The target is a thioredoxin-dependent peroxiredoxin, a member of an enzyme family that reduces peroxides. The site in question is a short helical stretch and the loops around it, and the binder is a nanobody of 115 residues.

Target sequence: MGKNELNEGDKAPLFKLDSYNTGTIDLTEFRGQKIVLIFSRYFGCPICLLDLSTLMKRKIEIEDKGAKILYITQSGEKVAKEYIQKENIDFPVIPSSKDELYKEYGLGLMTAGAFTKVRSKLKEAMKLGIEHGEFEGWEKQGPGQFVVDEQGRIIHALKGWLDIDSLLTVL

Starting nanobody: EVQLVESGGGLVQTGDSLRLSCAASGSDGGFFQMAWFRQAPGKQRELVARVYIFDITYYADFAKVRFTISRDTAKQTVYLQMSSLRPEDTAVYYCAVPEDGREYWGQGTQVTVSS

Predicted complex (target, then binder):
Amino acid sequence: MGKNELNEGDKAPLFKLDSYNTGTIDLTEFRGQKIVLIFSRYFGCPICLLDLSTLMKRKIEIEDKGAKILYITQSGEKVAKEYIQKENIDFPVIPSSKDELYKEYGLGLMTAGAFTKVRSKLKEAMKLGIEHGEFEGWEKQGPGQFVVDEQGRIIHALKGWLDIDSLLTVL
Amino acid sequence: EVQLVESGGGLVQTGDSLRLSCAASGSDGGFFQMAWFRQAPGKQRELVARVYIFDITYYADFAKVRFTISRDTAKQTVYLQMSSLRPEDTAVYYCAVPEDGREYWGQGTQVTVSS
């Protein structure tokens, strides 16, 4: 059976991937640790950049609760490293180099819930002067966020744009 | 397969207006964004404008005042209305859409602005 539906209580799909900035990330090695997984689209997307700015400002709220942040992107190495340096990103930035990781987490076409927020988020990004960068990956790829508990099980899943308040409710 | 059909280019004089159009097909559910780029001889291709879903627009600085991008979602057609044209606007204009992890380009339409 294809794994297109991922529910709270399910085991998080495992992976072992090289990050762009912090070495190899193997999810099996995070037993005993809460993990926040942030699936973005690509660094050139203005809404993704708006959300990244929010994440950078508020990551300490997540980290103070003892959770680690893993950030997944469709962006390639050149673009990702430019943003990692420019924004001083210290959490692992992980490529979707196997093209299945989004699918394994049940992320595909942007959901209706995510669509309803695009207009307001794009206007906000434009007001802040955020410009569109390079296109990378599947343009219609929806973003998402998940929290994986200390036993490797999903305890929060949202198929949509970053919502830090909802992450904090389970941390 | 994504297909882009551009039209509307031509030879015009300084101060004239010109409207470019590009009909796009080949995407289930339509395109999230559509763009116009241009390339003058010996220069790199540069963004002119983008239109996103819900008609949200972005313009390069040189285009903000004189050019208007719009789309007809039902026809999946993007337009570029160019006003007060100048010789420096002479370029091949390309329609572009992102799909399937790639950016697709039309064949381009030549705009030539004479003095």
């Amino acid at each position: 059976m294809g794994k297109n539906e991922l529910n709270e209580g399910d085991k998080a799909p495992l992976f072992k991937l090289d990050s762009y900035n912090t070495g190899t990330i193997d999810l099996t090695e995070f037993r005993g640790q809460k993990i926040v997984l942030i699936f973005s689209r690509y660094f050139g997307c203005p809404i993704c950049l708006l959300d990244l700015s929010t994440l950078m400002k508020r990551k300490i709220e997540i980290e103070d609760k003892g959770a680690k942040i893993l950030y997944i992107t469709q962006s390639g190495e050149k673009v990702a490293k430019e943003y990692i340096q420019k924004e001083n990103i210290d959490f692992p930035v992980i490529p979707s180099s196997k093209d299945e990781l989004y699918k394994e987490y049940g992320l595909g076409l942007m959901t209706a819930g995510a669509f309803t927020k695009v207009r307001s988020k794009l206007k906000e990004a434009m007001k802040l002067g955020i410009e569109h960068g390079e296109f990378e990956g599947w343009e219609k790829q929806g973003p998402g966020q998940f929290v994986v508990d200390e036993q490797g099980r999903i305890i929060h899943a949202l198929k949509g744009w970053l919502d830090i308040d909802s992450l904090l409710t389970v941390l | 397969e994504v297909q882009l059909v551009e039209s509307g280019g031509g030879l015009v004089q300084t101060g004239d207006s010109l409207r470019l159009s590009c009909a796009a097909s080949g995407s289930d559910g339509g395109f999230f964004q559509m763009a116009w780029f241009r390339q003058a001889p010996g220069k790199q291709r540069e963004l002119v404008a983008r239109v996103y879903i819900f008609d949200i627009t972005y313009y390069a600085d040189f285009a903000k005042v004189r050019f208007t991008i719009s789309r007809d979602t039902a026809k999946q057609t993007v337009y570029l209305q160019m006003s007060s044209l100048r010789p420096e606007d002479t370029a091949v204009y390309y329609c572009a859409v992102p799909e399937d992890g790639r950016e697709y380009w039309g064949q381009g339409t030549q705009v030539t602005v004479s003095s």

On the target, the helical part of the site includes Phe115, Val118, Arg119 and Leu122, and the loops supply Arg41, Met110, His132 to Phe135, and Gly137 to Lys140. Nanobody residues are numbered sequentially along the chain, without an antibody scheme. All structures and outcomes here are a model's predictions, plausible but not checked by measurement. Each mutant is built on the best design so far, called the template, and compared with it.

The first mutant carries I56V in the binder's CDR2. The model cannot place the starting nanobody on the target with confidence, so Ile56 has no contacts to describe. The change is predicted to improve affinity, and the mutant becomes the template. The binder now has a defined position, with Val56 resting against Arg119 and Leu122 of the target helix. Valine keeps the branched, hydrophobic character of isoleucine with one carbon fewer and may fit more easily there, though there is no earlier pose to compare.

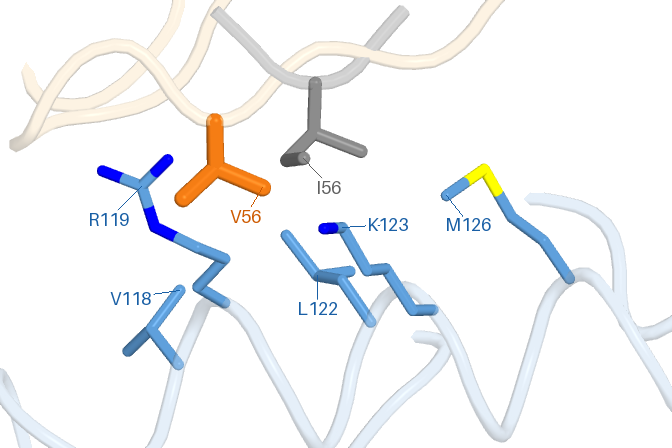
I56V beside target Arg119 and Leu122, with the old side chain in gray, the new one in orange and the target's residues in blue. Dashes in these pictures mark polar contacts in a single prediction; the discussion ignores those that don't recur across predictions.

Y52N, also in CDR2, replaces a tyrosine that lies against the target's Leu122. The binder bearing it falls far short of the template in the prediction and is set aside. It no longer settles into a reliable pose. Asparagine is short and polar, and probably cannot supply the broad surface that an aromatic ring offers to a leucine.

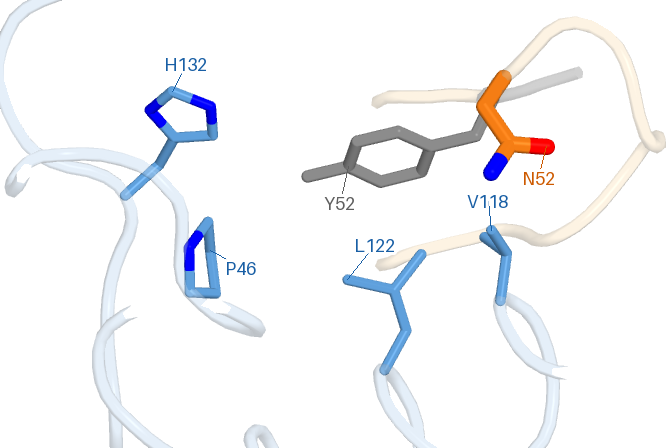
Y52N laid onto the template's pose, near target Val118, Leu122 and His132.

The next mutant combines F32W and Q33S in CDR1 with D100K in CDR3. In the template, Phe32 sits against target Met110, Phe115, Glu139 and Lys140. Gln33 hydrogen-bonds to His132 and Glu139 and leans on Phe135, while Asp100 only grazes Gly137. Against the template, the combination is computed to bind more strongly, and all three changes are carried forward.

Trp32 keeps the same partners as the phenylalanine. Ser33 gives up the hydrogen bonds and just brushes Phe135, and Lys100 stays as marginal as the aspartate. Elsewhere, the binder's Tyr58 gains contact with Glu131, while its Phe54 loses a backbone hydrogen bond to Arg119 and its Pro98 leaves Glu139. The larger ring may fill its niche better, and lysine may suit the nearby acidic loop, but no single change can be given the credit.

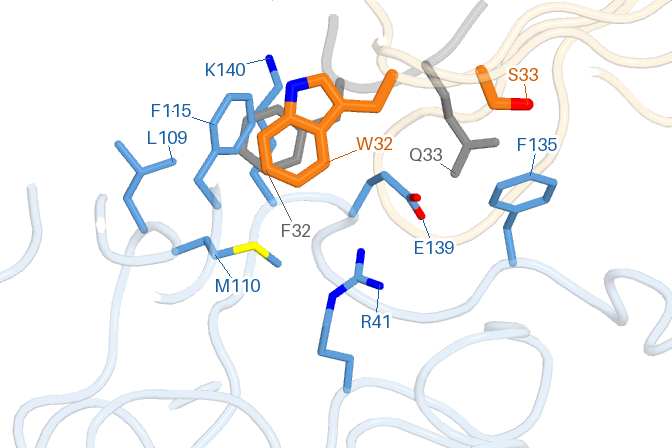
F32W and Q33S among target Met110, Phe115, Phe135, Glu139 and Lys140.

I53E alters a CDR2 isoleucine that nestles against Phe115 and Val118 of the target helix. When it is applied, binding is expected to weaken sharply, so Ile53 stays. The model finds no convincing placement for this mutant. A carboxylate between these nonpolar side chains would have to shed water without gaining a partner, which likely explains the loss.

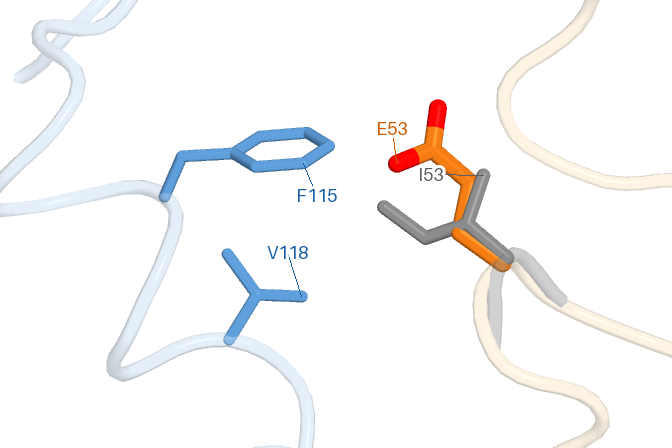
I53E laid onto the template's pose, beside target Phe115 and Val118.

R50Q replaces the CDR2 arginine that lies along the target's Phe135. This change greatly weakens predicted affinity and is not kept. No dependable pose remains. Arginine has a long stem and a flat, positively charged tip, both well suited to an aromatic ring in an acidic loop. Glutamine is shorter and neutral, so lost reach, lost charge or both may be responsible.

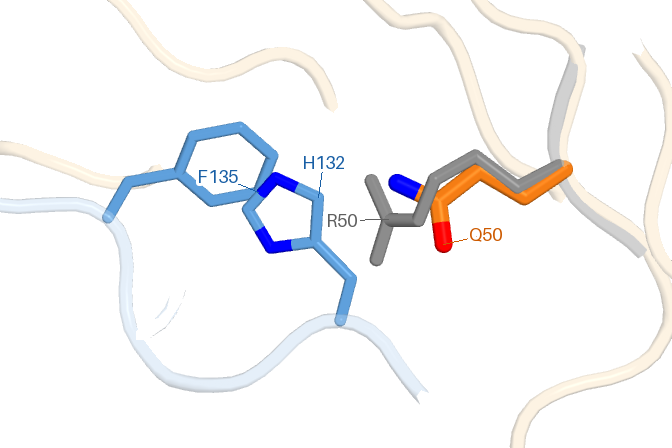
R50Q laid onto the template's pose, near target His132 and Phe135.

T57F puts an aromatic ring at a CDR2 position where threonine makes only glancing contact with target Met126. In the model, the binder bearing it underperforms the template, which stays as it is. Phe57 hardly reaches Met126 either, although the neighbouring Val56 now packs against that residue. The contacts do not explain the decline, but the added bulk evidently finds little to engage.

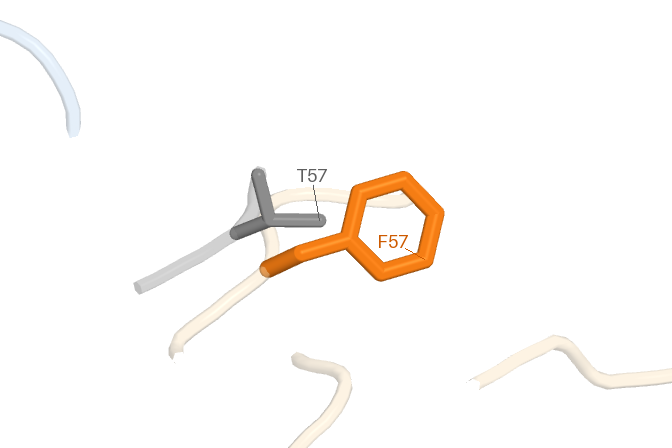
T57F, with no target residue close enough to be drawn.

I53L exchanges the isoleucine on target Phe115 and Val118 for its isomer. Compared with the template, predicted binding is stronger, and Leu53 is adopted. Leucine touches the same residues, so the gain presumably comes from shape: branching one carbon further from the backbone may ease the fit against the helix. Together with I53E, this suggests that the position needs a nonpolar side chain and is sensitive to its geometry.

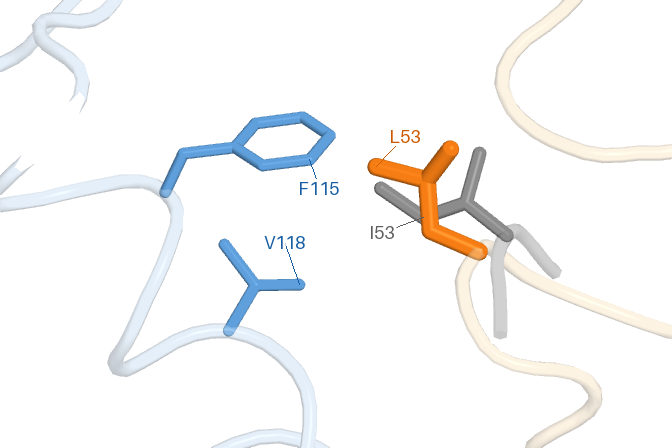
I53L against target Phe115 and Val118.

G29N adds a side chain to a CDR1 glycine that sits just within reach of the target's Lys140. With this change, the hold on the target should weaken greatly, and the glycine is retained. Asn29 makes no more of Lys140 than glycine does, while over in CDR2, Leu53 comes away from Val118. The local contacts say little about so large a drop. One possibility is that CDR1 relies on glycine's small size or backbone freedom, and that disturbing it unsettles the adjacent loop.

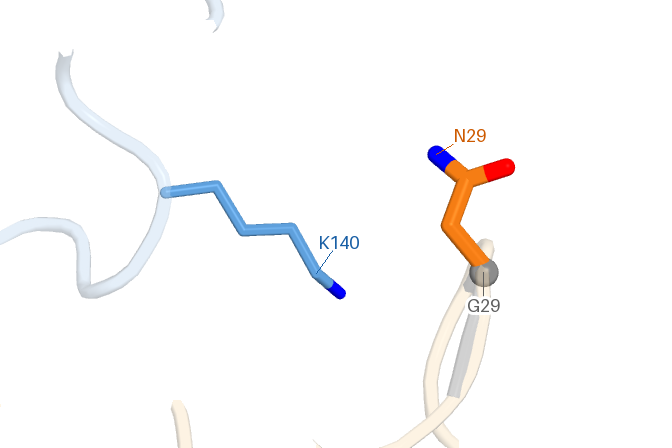
G29N near target Lys140.

F54Y adds a hydroxyl to the CDR2 phenylalanine that covers Phe115, Val118 and Arg119 on the target helix. The modelled effect is a steep loss of affinity, and the change is dropped. Although the ring is preserved, the binder can no longer be placed with confidence. The fit may be too close for an extra atom, or the hydroxyl may be forced into nonpolar surroundings with no hydrogen-bond partner.

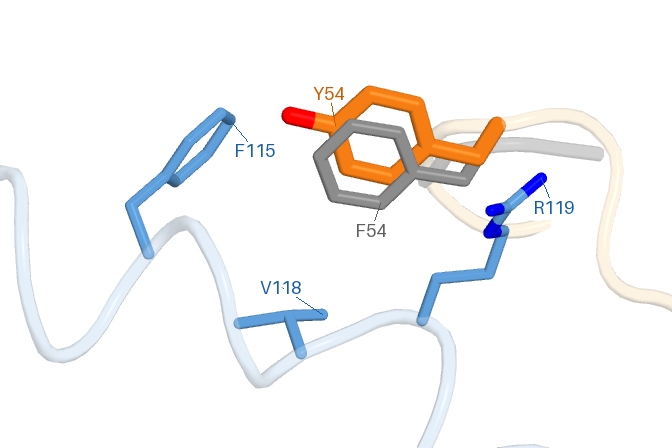
F54Y beside target Phe115, Val118 and Arg119.

F54D puts a small acid in place of that same ring on Phe115, Val118 and Arg119. The binder bearing it is predicted to do far worse than the template and is not pursued. It too lacks a credible pose. Aspartate could in principle pair with Arg119, but that prospect apparently does not make up for removing a large nonpolar surface and bringing a charge up to Phe115 and Val118.

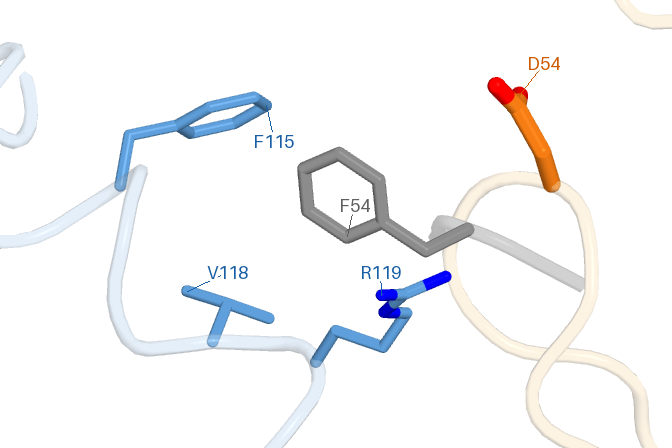
F54D laid onto the template's pose, beside target Phe115, Val118 and Arg119.

F54P swaps the phenylalanine, with its contacts along the helix, for a compact ring that constrains the backbone. Relative to the template, computed binding is much weaker, so Phe54 remains. Pro54 holds on to Phe115 but reaches neither Val118 nor Arg119. The binder's Leu53 also loses Val118 and its Val56 loses Lys123, and a new salt bridge from its Asp55 to Arg119 does not compensate. Taken together, the substitutions at position 54 suggest a need for a large, flat and wholly nonpolar side chain.

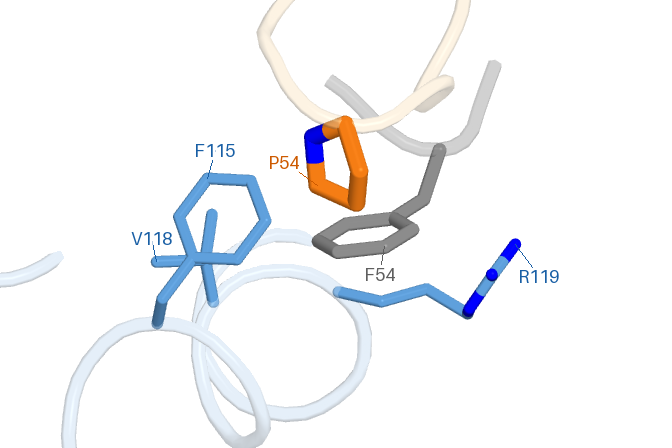
F54P beside target Phe115, Val118 and Arg119.

Y52T changes the binder's Tyr52, which in the present template spans target Leu122, Met126 and His132. When it is applied, the interaction is expected to weaken severely, and the tyrosine is kept. Thr52 contacts Phe135 instead, and CDR2 loosens along the helix: Leu53 leaves Val118, Val56 leaves Lys123 and Tyr58 leaves Met126. As with asparagine, a small polar side chain seems unable to fill the space of a ring that may also brace its neighbours.

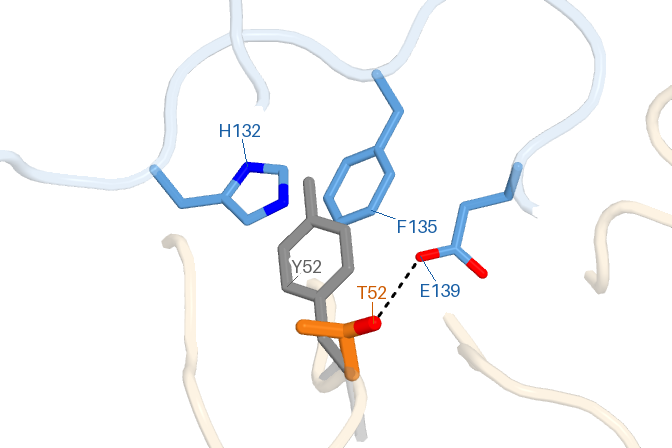
Y52T, with the template laid onto the mutant's pose, near target His132, Phe135 and Glu139.

W32E replaces the CDR1 tryptophan, which now rests on target Met110, Phe115 and Lys140. The change is predicted to cut affinity heavily and is rejected. The model offers no trustworthy pose for it. Glutamate might be drawn to Lys140, but it cannot cover the methionine and phenylalanine as an aromatic ring does, and it would put a negative charge close to Glu139.

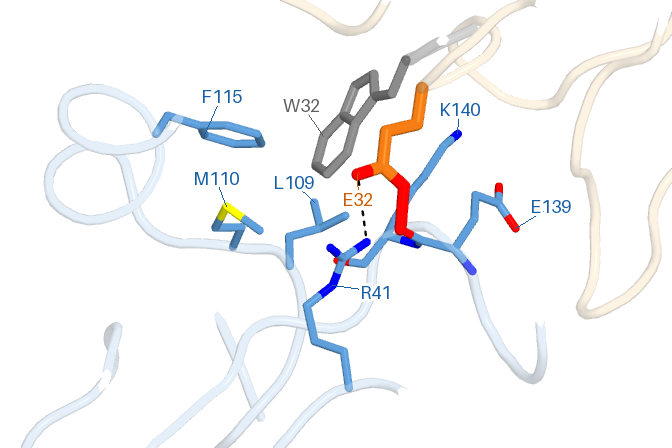
W32E among target Met110, Phe115, Glu139 and Lys140.

Y58R replaces a CDR2 tyrosine that lies against target Met126 and Glu131. The binder bearing it outperforms the template in the model and takes its place. The pose shifts, and Arg58 lies along Gly133 and Glu134, forming a salt bridge with Glu134 and a hydrogen bond to the backbone of His132.

Other binder residues join in. Arg50 also pairs with Glu134, Tyr52 hydrogen-bonds to the backbone of Gly133, and Ser33 hydrogen-bonds to Glu139. In exchange, Tyr52 leaves Leu122, Leu53 leaves Val118 and Phe54 leaves Phe115. A long, positive side chain suits this loop's carboxylates and backbone carbonyls, and the resulting polar network appears to outweigh the packing given up on the helix.

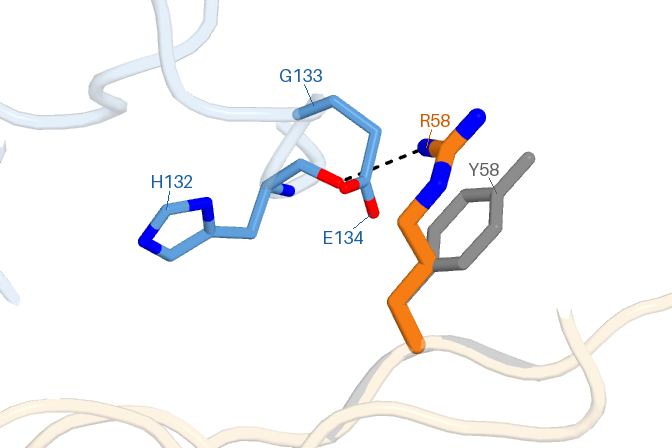
Y58R, with the previous template laid onto the new pose, beside target His132, Gly133 and Glu134.

Another mutant combines W32I in CDR1, R50K in CDR2 and P98M in CDR3. In the template, Trp32 contacts target Met110, Phe115, Glu139 and Lys140, Arg50 bridges to Glu134 and lies on Phe135, and Pro98 also touches Phe135. The combination is predicted to be far weaker than the template, and none of it is kept. The binder loses any well-defined placement. Isoleucine gives up aromatic surface, lysine keeps the charge without arginine's flat tip, and methionine removes proline's rigidity. Any of these could matter, and their effects cannot be separated.

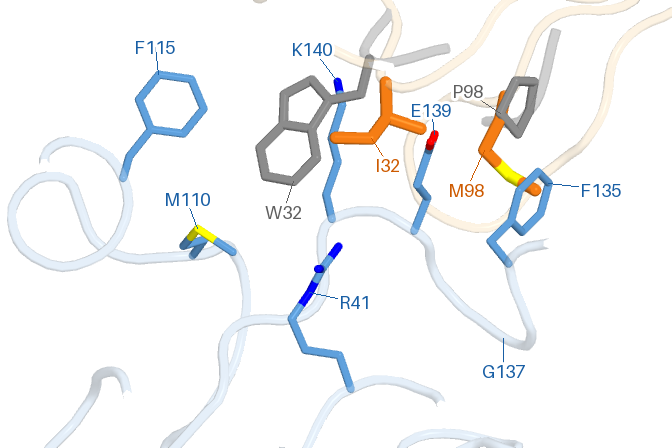
W32I and P98M laid onto the template's pose, near target Met110, Phe115, Phe135, Glu139 and Lys140.

The best design overall is the Y58R mutant, which carries F32W, Q33S, I53L, I56V, Y58R and D100K relative to the start. It is predicted to bind far better than the starting nanobody, though the model is only moderately confident of its interface.

Final nanobody: EVQLVESGGGLVQTGDSLRLSCAASGSDGGFWSMAWFRQAPGKQRELVARVYLFDVTRYADFAKVRFTISRDTAKQTVYLQMSSLRPEDTAVYYCAVPEKGREYWGQGTQVTVSS

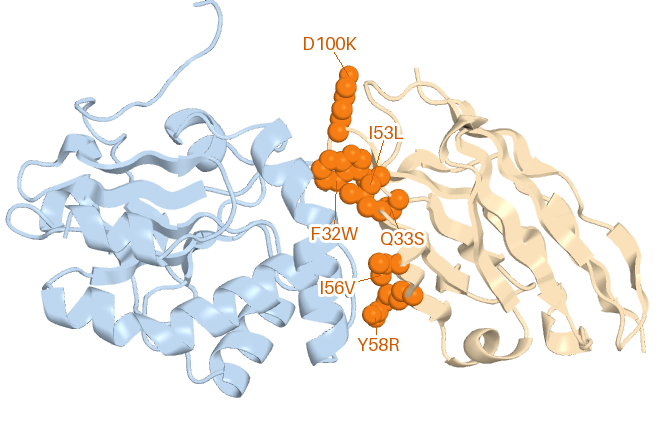
The whole final complex, with the target in pale blue, the binder in pale orange and the side chains that differ from the start as orange spheres.

Against this target, the predictions favor nonpolar packing on the helix combined with polar contacts to the loops. On the helix, they favor the binder's Leu53 against Phe115, an unsubstituted Phe54 ring over Val118, Arg119 and Leu122, and a compact Val56 between Leu122 and His132. Binder position 32 does best with an aromatic side chain, here tryptophan, against Met110, Phe115, Glu139 and Lys140.

For the target's acidic loop, they favor arginines at binder positions 50 and 58, both paired with Glu134. Tyr52 adds a ring against His132 and hydrogen bonds to Gly133 and Glu134, while Arg50 and Pro98 cover Phe135. In CDR1, Ser33 hydrogen-bonds to Glu139, and Ser27 and the backbone of Asp28 and Gly30 hold Lys140, with position 29 best left as glycine. The predictions argue against acids at binder positions 32, 53 and 54, even a hydroxyl or a proline at 54, small polar residues at 52, glutamine at 50, and a bulky ring at the peripheral position 57.